Q: What is the target?

A: A DUF6144 family protein from Eubacteriales, or possibly one domain of it.

Q: Its sequence is MEHLQHWINNLMNSLESETEKELSNKIIENCGRVCAKECGATNEVKKIITSLNDHNDIDIILERMNLAGIGGGKLHRIDNHIYGIYETCYCPSRNLINNTSFCNCTKGWLKEVFEDILGKTIDVKLEQTIAQGDSMCKFQISY

The starting minibinder is NPLEEFDSIEEFIEYVERELPEVENLTPRIRELLREGIELLRELEEKGDLGPITFYMISLLFQNIFIFKNQ

Structure prediction before any mutation:
């Protein structure tokens, strides 16, 4: 409800002003990681990898993720970068988090899904965001 | 997994009342906001307006604040 949204915004603003920026980002990123598990995305990716036996061909994994609509449906790889687009927000918490916190939640979601696939820590860059007034969210994963 | 799931709002409130005093790096403003959040959850549950997804997401937010502020 509106009161809940105001409460969440007040809490997020206080965390950002009274806590180191990196720590507040980690708090919201971890929420995004859990959302990836709860929405079923990580389980669907595990099913894809299991169906491929060795799950080593990232391009095949991305193709299957696109067919299932995981990660926006338009994932593609160029060298050590994976690119994607969200035309809408699919996160259950999108209505509870302000625009800045949404970006960090999305980063957490992507990190949880792709660090498991790639077997290492990744970097996520958001190149366009709906929260900043763009028509879509564009992201780049570097590994 | 350091994150807990709660079967009821009462169980979550008991958790918060136990853990909140132990978190050292919270300012009085953030502590007050977290207590206000507990009262809001009670109000929403009393009115039947607290859905399980909303409750879960708020419980995650509390727990993540507790975990990262204790580091």
């Amino acid at each position: 409800m509106e009161h809940l949204q105001h409460w969440i915004n007040n809490l997020m603003n206080s965390l950002e002003s009274e806590t180191e920026k990196e720590l507040s980002n980690k708090i919201i990123e971890n929420c995004g990681r859990v959302c990836a598990k709860e929405c079923g995305a990580t389980n669907e990716v595990k099913k894809i990898i299991t169906s491929l036996n060795d799950h080593n061909d990232i391009d095949i994994i991305l193709e299957r993720m696109n067919l299932a609509g995981i990660g926006g449906g338009k994932l593609h790889r160029i060298d050590n970068h994976i690119y994607g687009i969200y035309e809408t927000c699919y996160c259950p918490s999108r209505n509870l988090i302000n625009n800045t916190s949404f970006c960090n939640c999305t980063k957490g979601w992507l990190k949880e899904v792709f660090e498991d696939i790639l077997g290492k820590t990744i970097d996520v860059k958001l190149e366009q965001t709906i929260a900043q007034g763009d028509s879509m969210c564009k992201f780049q994963i570097s590994y | 997994n350091p994150l807990e799931e709660f079967d009821s709002i009462e169980e979550f409130i008991e958790y918060v009342e136990r853990e909140l005093p132990e978190v050292e790096n919270l300012t009085p403003r953030i502590r007050e906001l977290l207590r206000e959040g507990i009262e809001l959850l009670r109000e929403l549950e009393e009115k039947g307006d607290l859905g399980p997804i909303t409750f879960y997401m708020i419980s995650l937010l509390f727990q993540n604040i507790f975990i990262f502020k204790n580091q």

Where do they meet?

A: The binder's second and third helices lie against a largely helical site, including hydrophobic target residues W7, L11, L15 and I27 and acidic E18 and E38. All structures and binding outcomes here are computed, with no experiment behind them. Each round changes the reference, the best binder so far.

Q: Binder N64, in helix 3, touches target I27 and hydrogen-bonds to N30. What does N64Y do to predicted affinity?

A: Leaves it about the same. The pose shifts, and tyrosine meets target L11, L15 and I27 and hydrogen-bonds to T19, apparently an even trade.

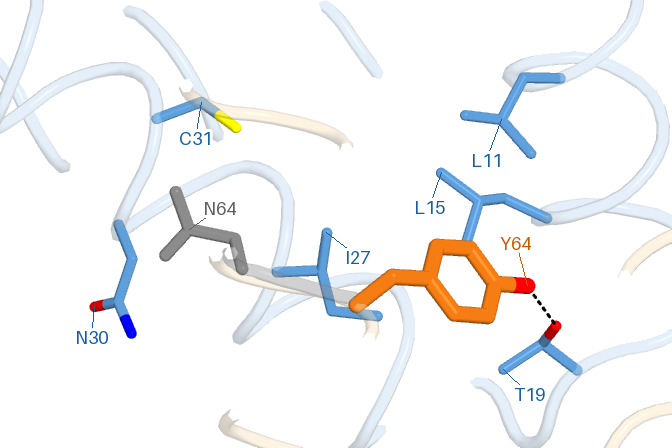
N64Y near target L11, L15, T19, I27 and N30, with the old side chain gray, the new one orange and target residues blue. Here and below, any dashes link polar atoms that lie close in one sampled model; the text counts only contacts that most of the models share.

Q: Binder L40, in helix 2, rests against target H3, L4 and W7. With L40V, does predicted binding drop?

A: No, it climbs, making this the reference. Valine keeps those partners, and binder E43 gains a hydrogen bond to target H3. The shorter side chain may let the helix settle better.

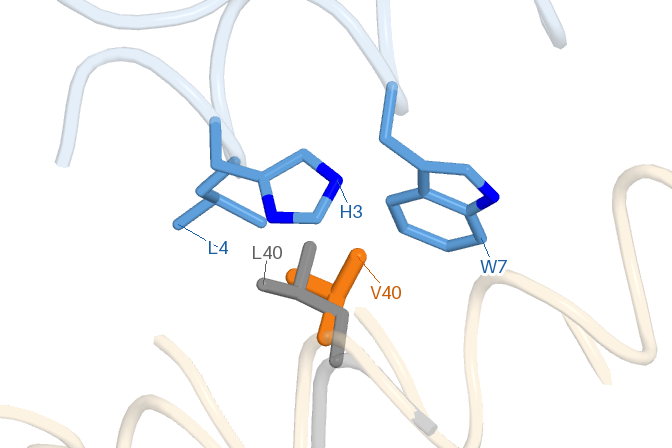
L40V beside target H3, L4 and W7.

Q: Binder E36, in helix 2, grazes target W7. Does E36G disrupt the modelled association?

A: Yes, severely, leaving no reliable pose. So light a contact hardly explains that; glycine's flexibility may destabilize the helix.

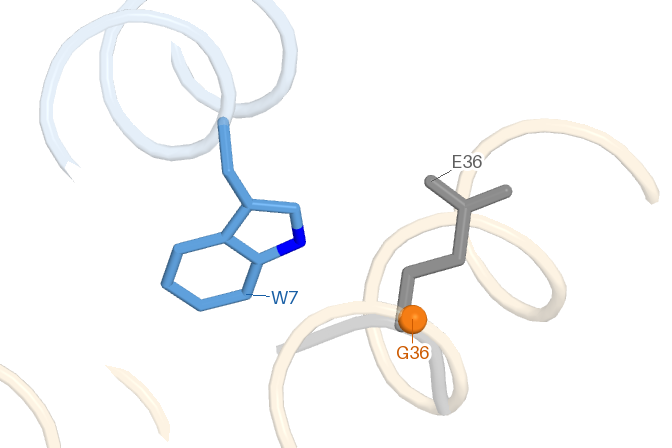
E36G beside target W7.

Q: Binder I53, in helix 3, touches target loop residue P92. Is I53E predicted to bind more tightly or loosely?

A: More tightly, and it becomes the reference. Glutamate still touches P92, so the contacts don't explain the gain.

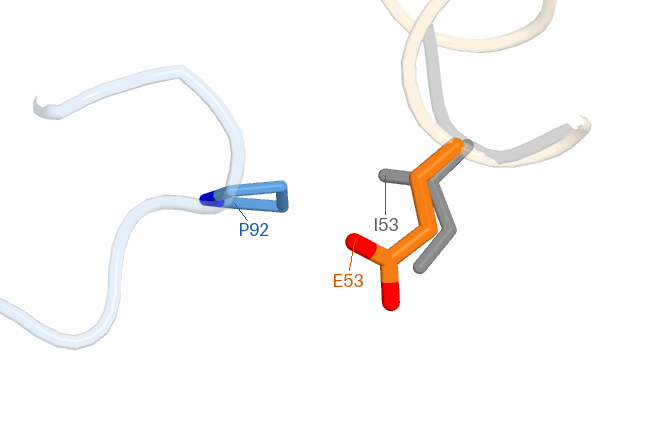
I53E beside target P92.

Q: Binder L34 touches target L11, V40 touches H3, L4 and W7, and N64 meets N30 and C31. What does L34F/V40K/N64F do to predicted affinity?

A: Very little. In a shifted pose, F34 only brushes target L11, K40 retains W7, and F64 reaches L15 and I27. Gains and losses may cancel.

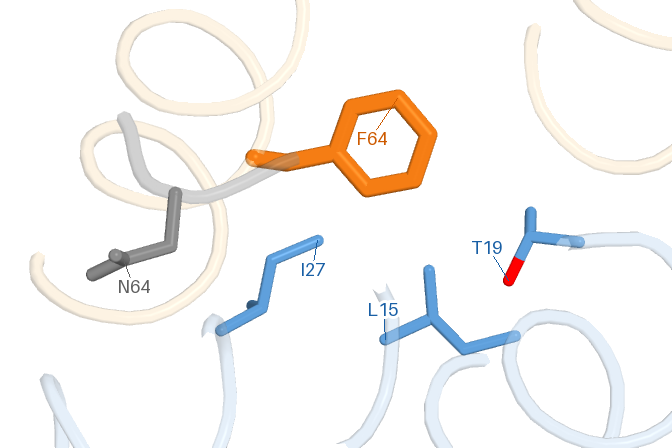
N64F near target L15, T19 and I27, with the old binder overlaid on the new pose.

Q: Binder E5, in a loop, sits near like-charged target E38, which Y56 touches; M57 contacts target I8 and S93. Judge E5W/Y56L/M57W: does predicted binding fall?

A: No, it holds steady. W5 and L56 lie against target E38, while W57 skims residues including C31, S93 and C105. Removing the charge repulsion brings no net benefit in this combination.

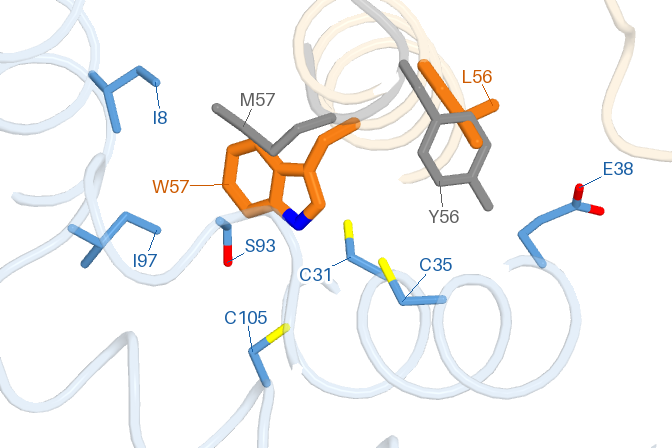
M57W and Y56L near target I8, C31, C35, E38, S93 and C105.

Q: Binder N64 still hydrogen-bonds to target N30 and touches C31. Does N64Y disrupt modelled association on this reference?

A: No, it is essentially unaffected. Again the pose shifts, and tyrosine finds target L11, L15, I27 and T19. The ring seems to buy a different fit of similar quality.

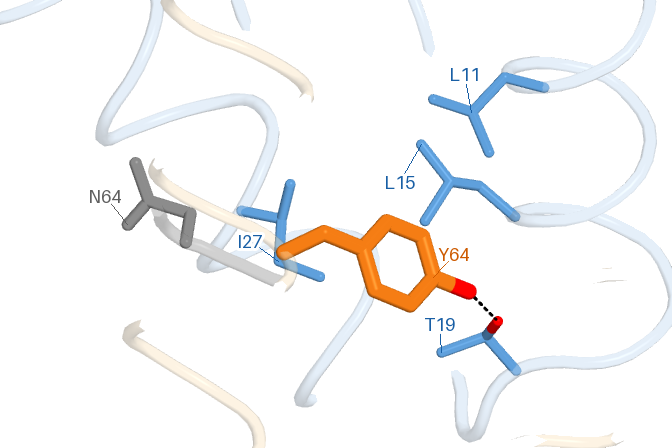
N64Y near target L11, L15, T19 and I27, with the old binder overlaid on the new pose.

Q: Binder R29, in helix 2, forms a salt bridge with target E18. Is R29E a tighter or looser binder in the prediction?

A: Looser. Glutamate puts a negative charge beside E18, probably turning attraction into repulsion.

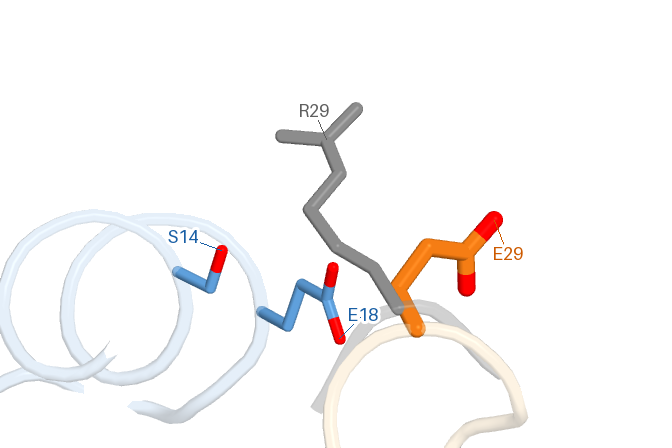
R29E beside target S14 and E18.

Q: What does R29K, at that same salt bridge, do to predicted affinity?

A: Leaves it roughly alone. Lysine lies against target S14 and E18 without the bridge, suggesting that avoiding repulsion matters more than that particular pairing.

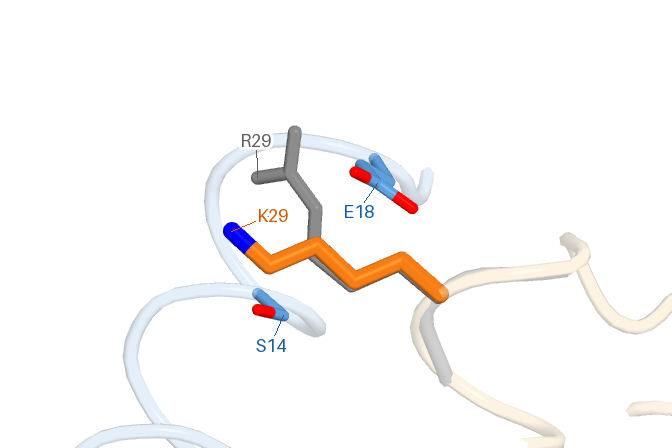
R29K beside target S14 and E18.

Q: Binder E36 now hydrogen-bonds to target H3 and touches W7. Does expected binding drop with E36R?

A: No, it holds. Arginine loses the bond and merely grazes W7. Both glutamate and arginine suit helices, supporting the idea that glycine's problem lies in the backbone.

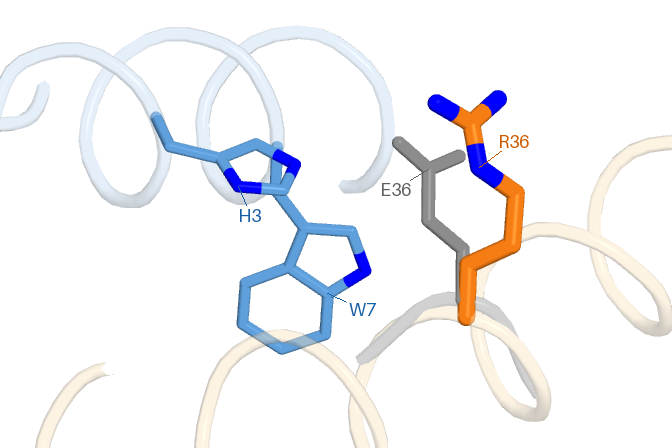
E36R beside target H3 and W7.

Q: Binder I30 touches target S14 and L15; L33 touches N10 and L11, with a backbone hydrogen bond to W7; V40 meets H3, L4 and W7. Does I30Y/L33S/V40L disrupt predicted association?

A: Yes, badly, and no dependable pose emerges. Tyrosine may crowd the interface while serine leaves a gap, and valine's advantage is undone, but the blame cannot be assigned.

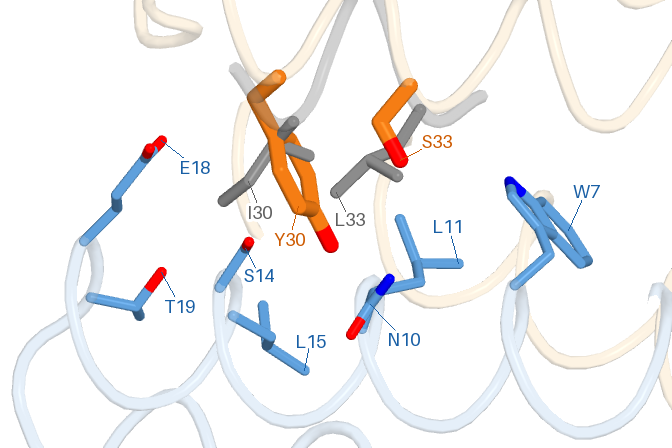
I30Y and L33S near target W7, N10, L11, S14, L15 and E18.

Q: Binder E43 hydrogen-bonds to target H3, I58 touches W7, and F68 lies against L23, K26, I27 and N30. Is E43K/I58L/F68Y predicted to be tighter or looser?

A: Neither; it roughly matches the reference. K43 has no lasting target contact, while L58 and Y68 keep their partners. The bond to H3 looks dispensable, and the conservative swaps seem to preserve the fit.

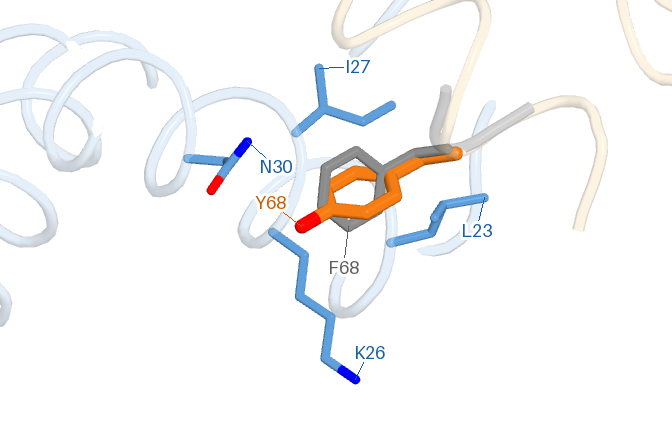
F68Y beside target L23, K26, I27 and N30.

Q: Binder L33 contacts target W7, N10 and L11. What does L33Q alone do to expected affinity?

A: Hardly anything. Glutamine keeps the backbone bond to W7 and the L11 contact, adding hydrogen bonds to target S14 and the N10 backbone. These plausibly offset lost hydrophobic packing.

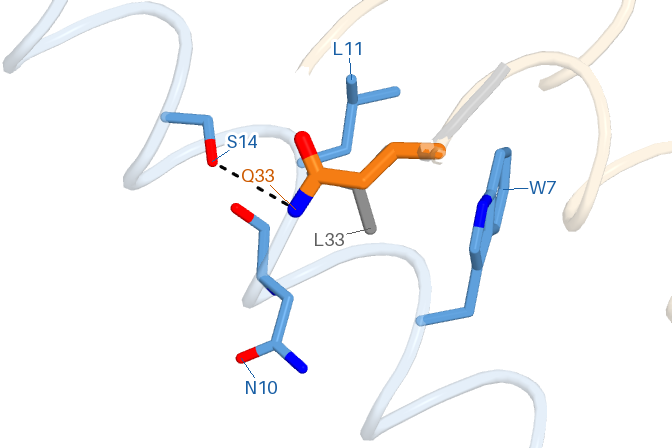
L33Q beside target W7, N10, L11 and S14.

Q: Binder L44, in helix 2, touches target L4. Judge L44K: does predicted binding drop?

A: No, it rises, giving a new reference. Lysine still touches L4, probably through its hydrocarbon stem, leaving its charge toward water. Binder Y56 also gains a hydrogen bond to target E38, and M57 reaches I97, so the benefit may be indirect.

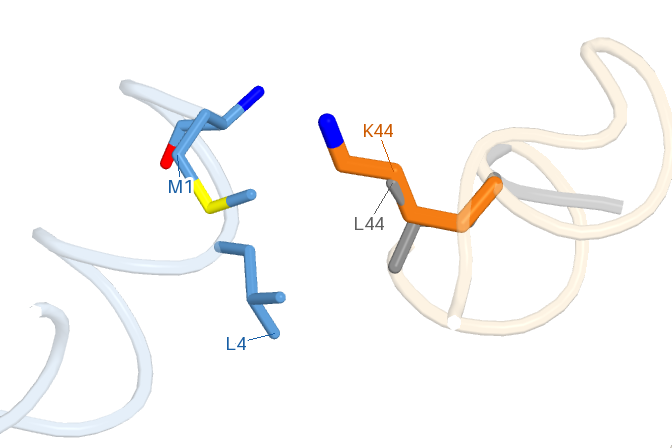
L44K beside target M1 and L4.

Q: Binder E45 has no stable target contact, M57 touches target S93, I97 and F102, and K69 hydrogen-bonds to T19 and touches L23. Does E45D/M57W/K69M disrupt modelled association?

A: No, it promotes it, and this becomes the reference. D45 stays uninvolved, W57 adds target C31 and C105 to methionine's partners, and M69 lies against T19 and I27. Broader hydrophobic contact may help, but no change is isolated, and the earlier M57W combination brought no gain.

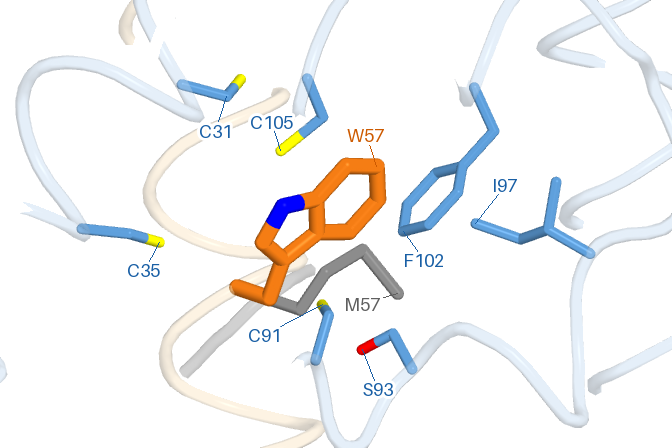
M57W among target C31, S93, I97, F102 and C105.

Q: Binder G37, in helix 2, just brushes target W7. Is G37F expected to bind more tightly or loosely?

A: More loosely. Phenylalanine contacts target L4 and W7, while binder E43 loses its bond to H3. The ring may wedge apart closely fitting helices.

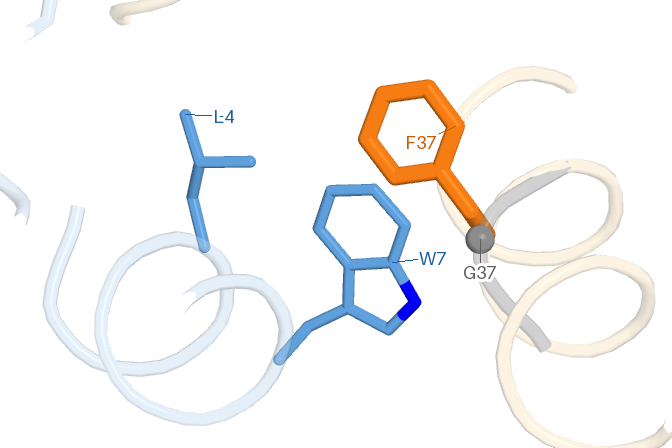
G37F beside target L4 and W7.

Q: Which design is best overall?

A: The one carrying L40V/L44K/E45D/I53E/M57W/K69M, with a confidently modelled interface and far better predicted binding than the start.

Its sequence is NPLEEFDSIEEFIEYVERELPEVENLTPRIRELLREGIEVLREKDEKGDLGPETFYWISLLFQNIFIFMNQ

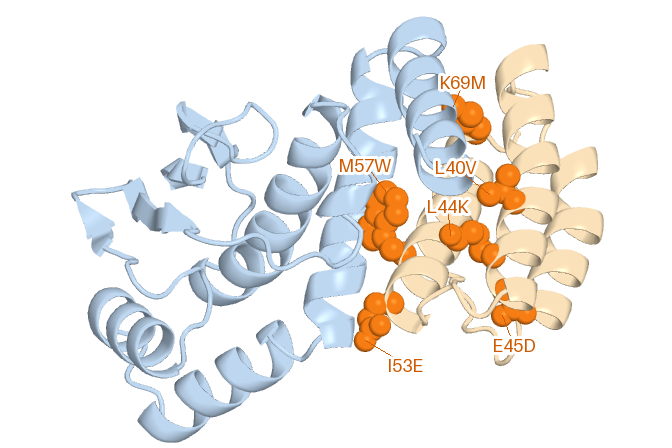
The final complex, with the target pale blue, the binder pale orange and side chains differing from the start as orange spheres.

Q: What does this target want from a binder?

A: The predictions favor two helices with well-fitted hydrophobic faces. Binder I30, L33, L34, I58, F62 and I65 cover target W7, L11 and L15, while an aromatic at binder 68 covers L23 and I27. Near target L4 and W7, they favor compact valine at binder 40 and glycine over phenylalanine at 37.

They also favor lysine at binder 44 and glutamate at 53, with W57 and M69 supported only as part of a combination. Binder 29 does well with a positive side chain facing target E18, and 33 tolerates glutamine. Aromatics at 64 shift the pose without evident gain.

Avoid a negative charge at binder 29, glycine at 36, a bulky ring at 37, and I30Y/L33S/V40L together.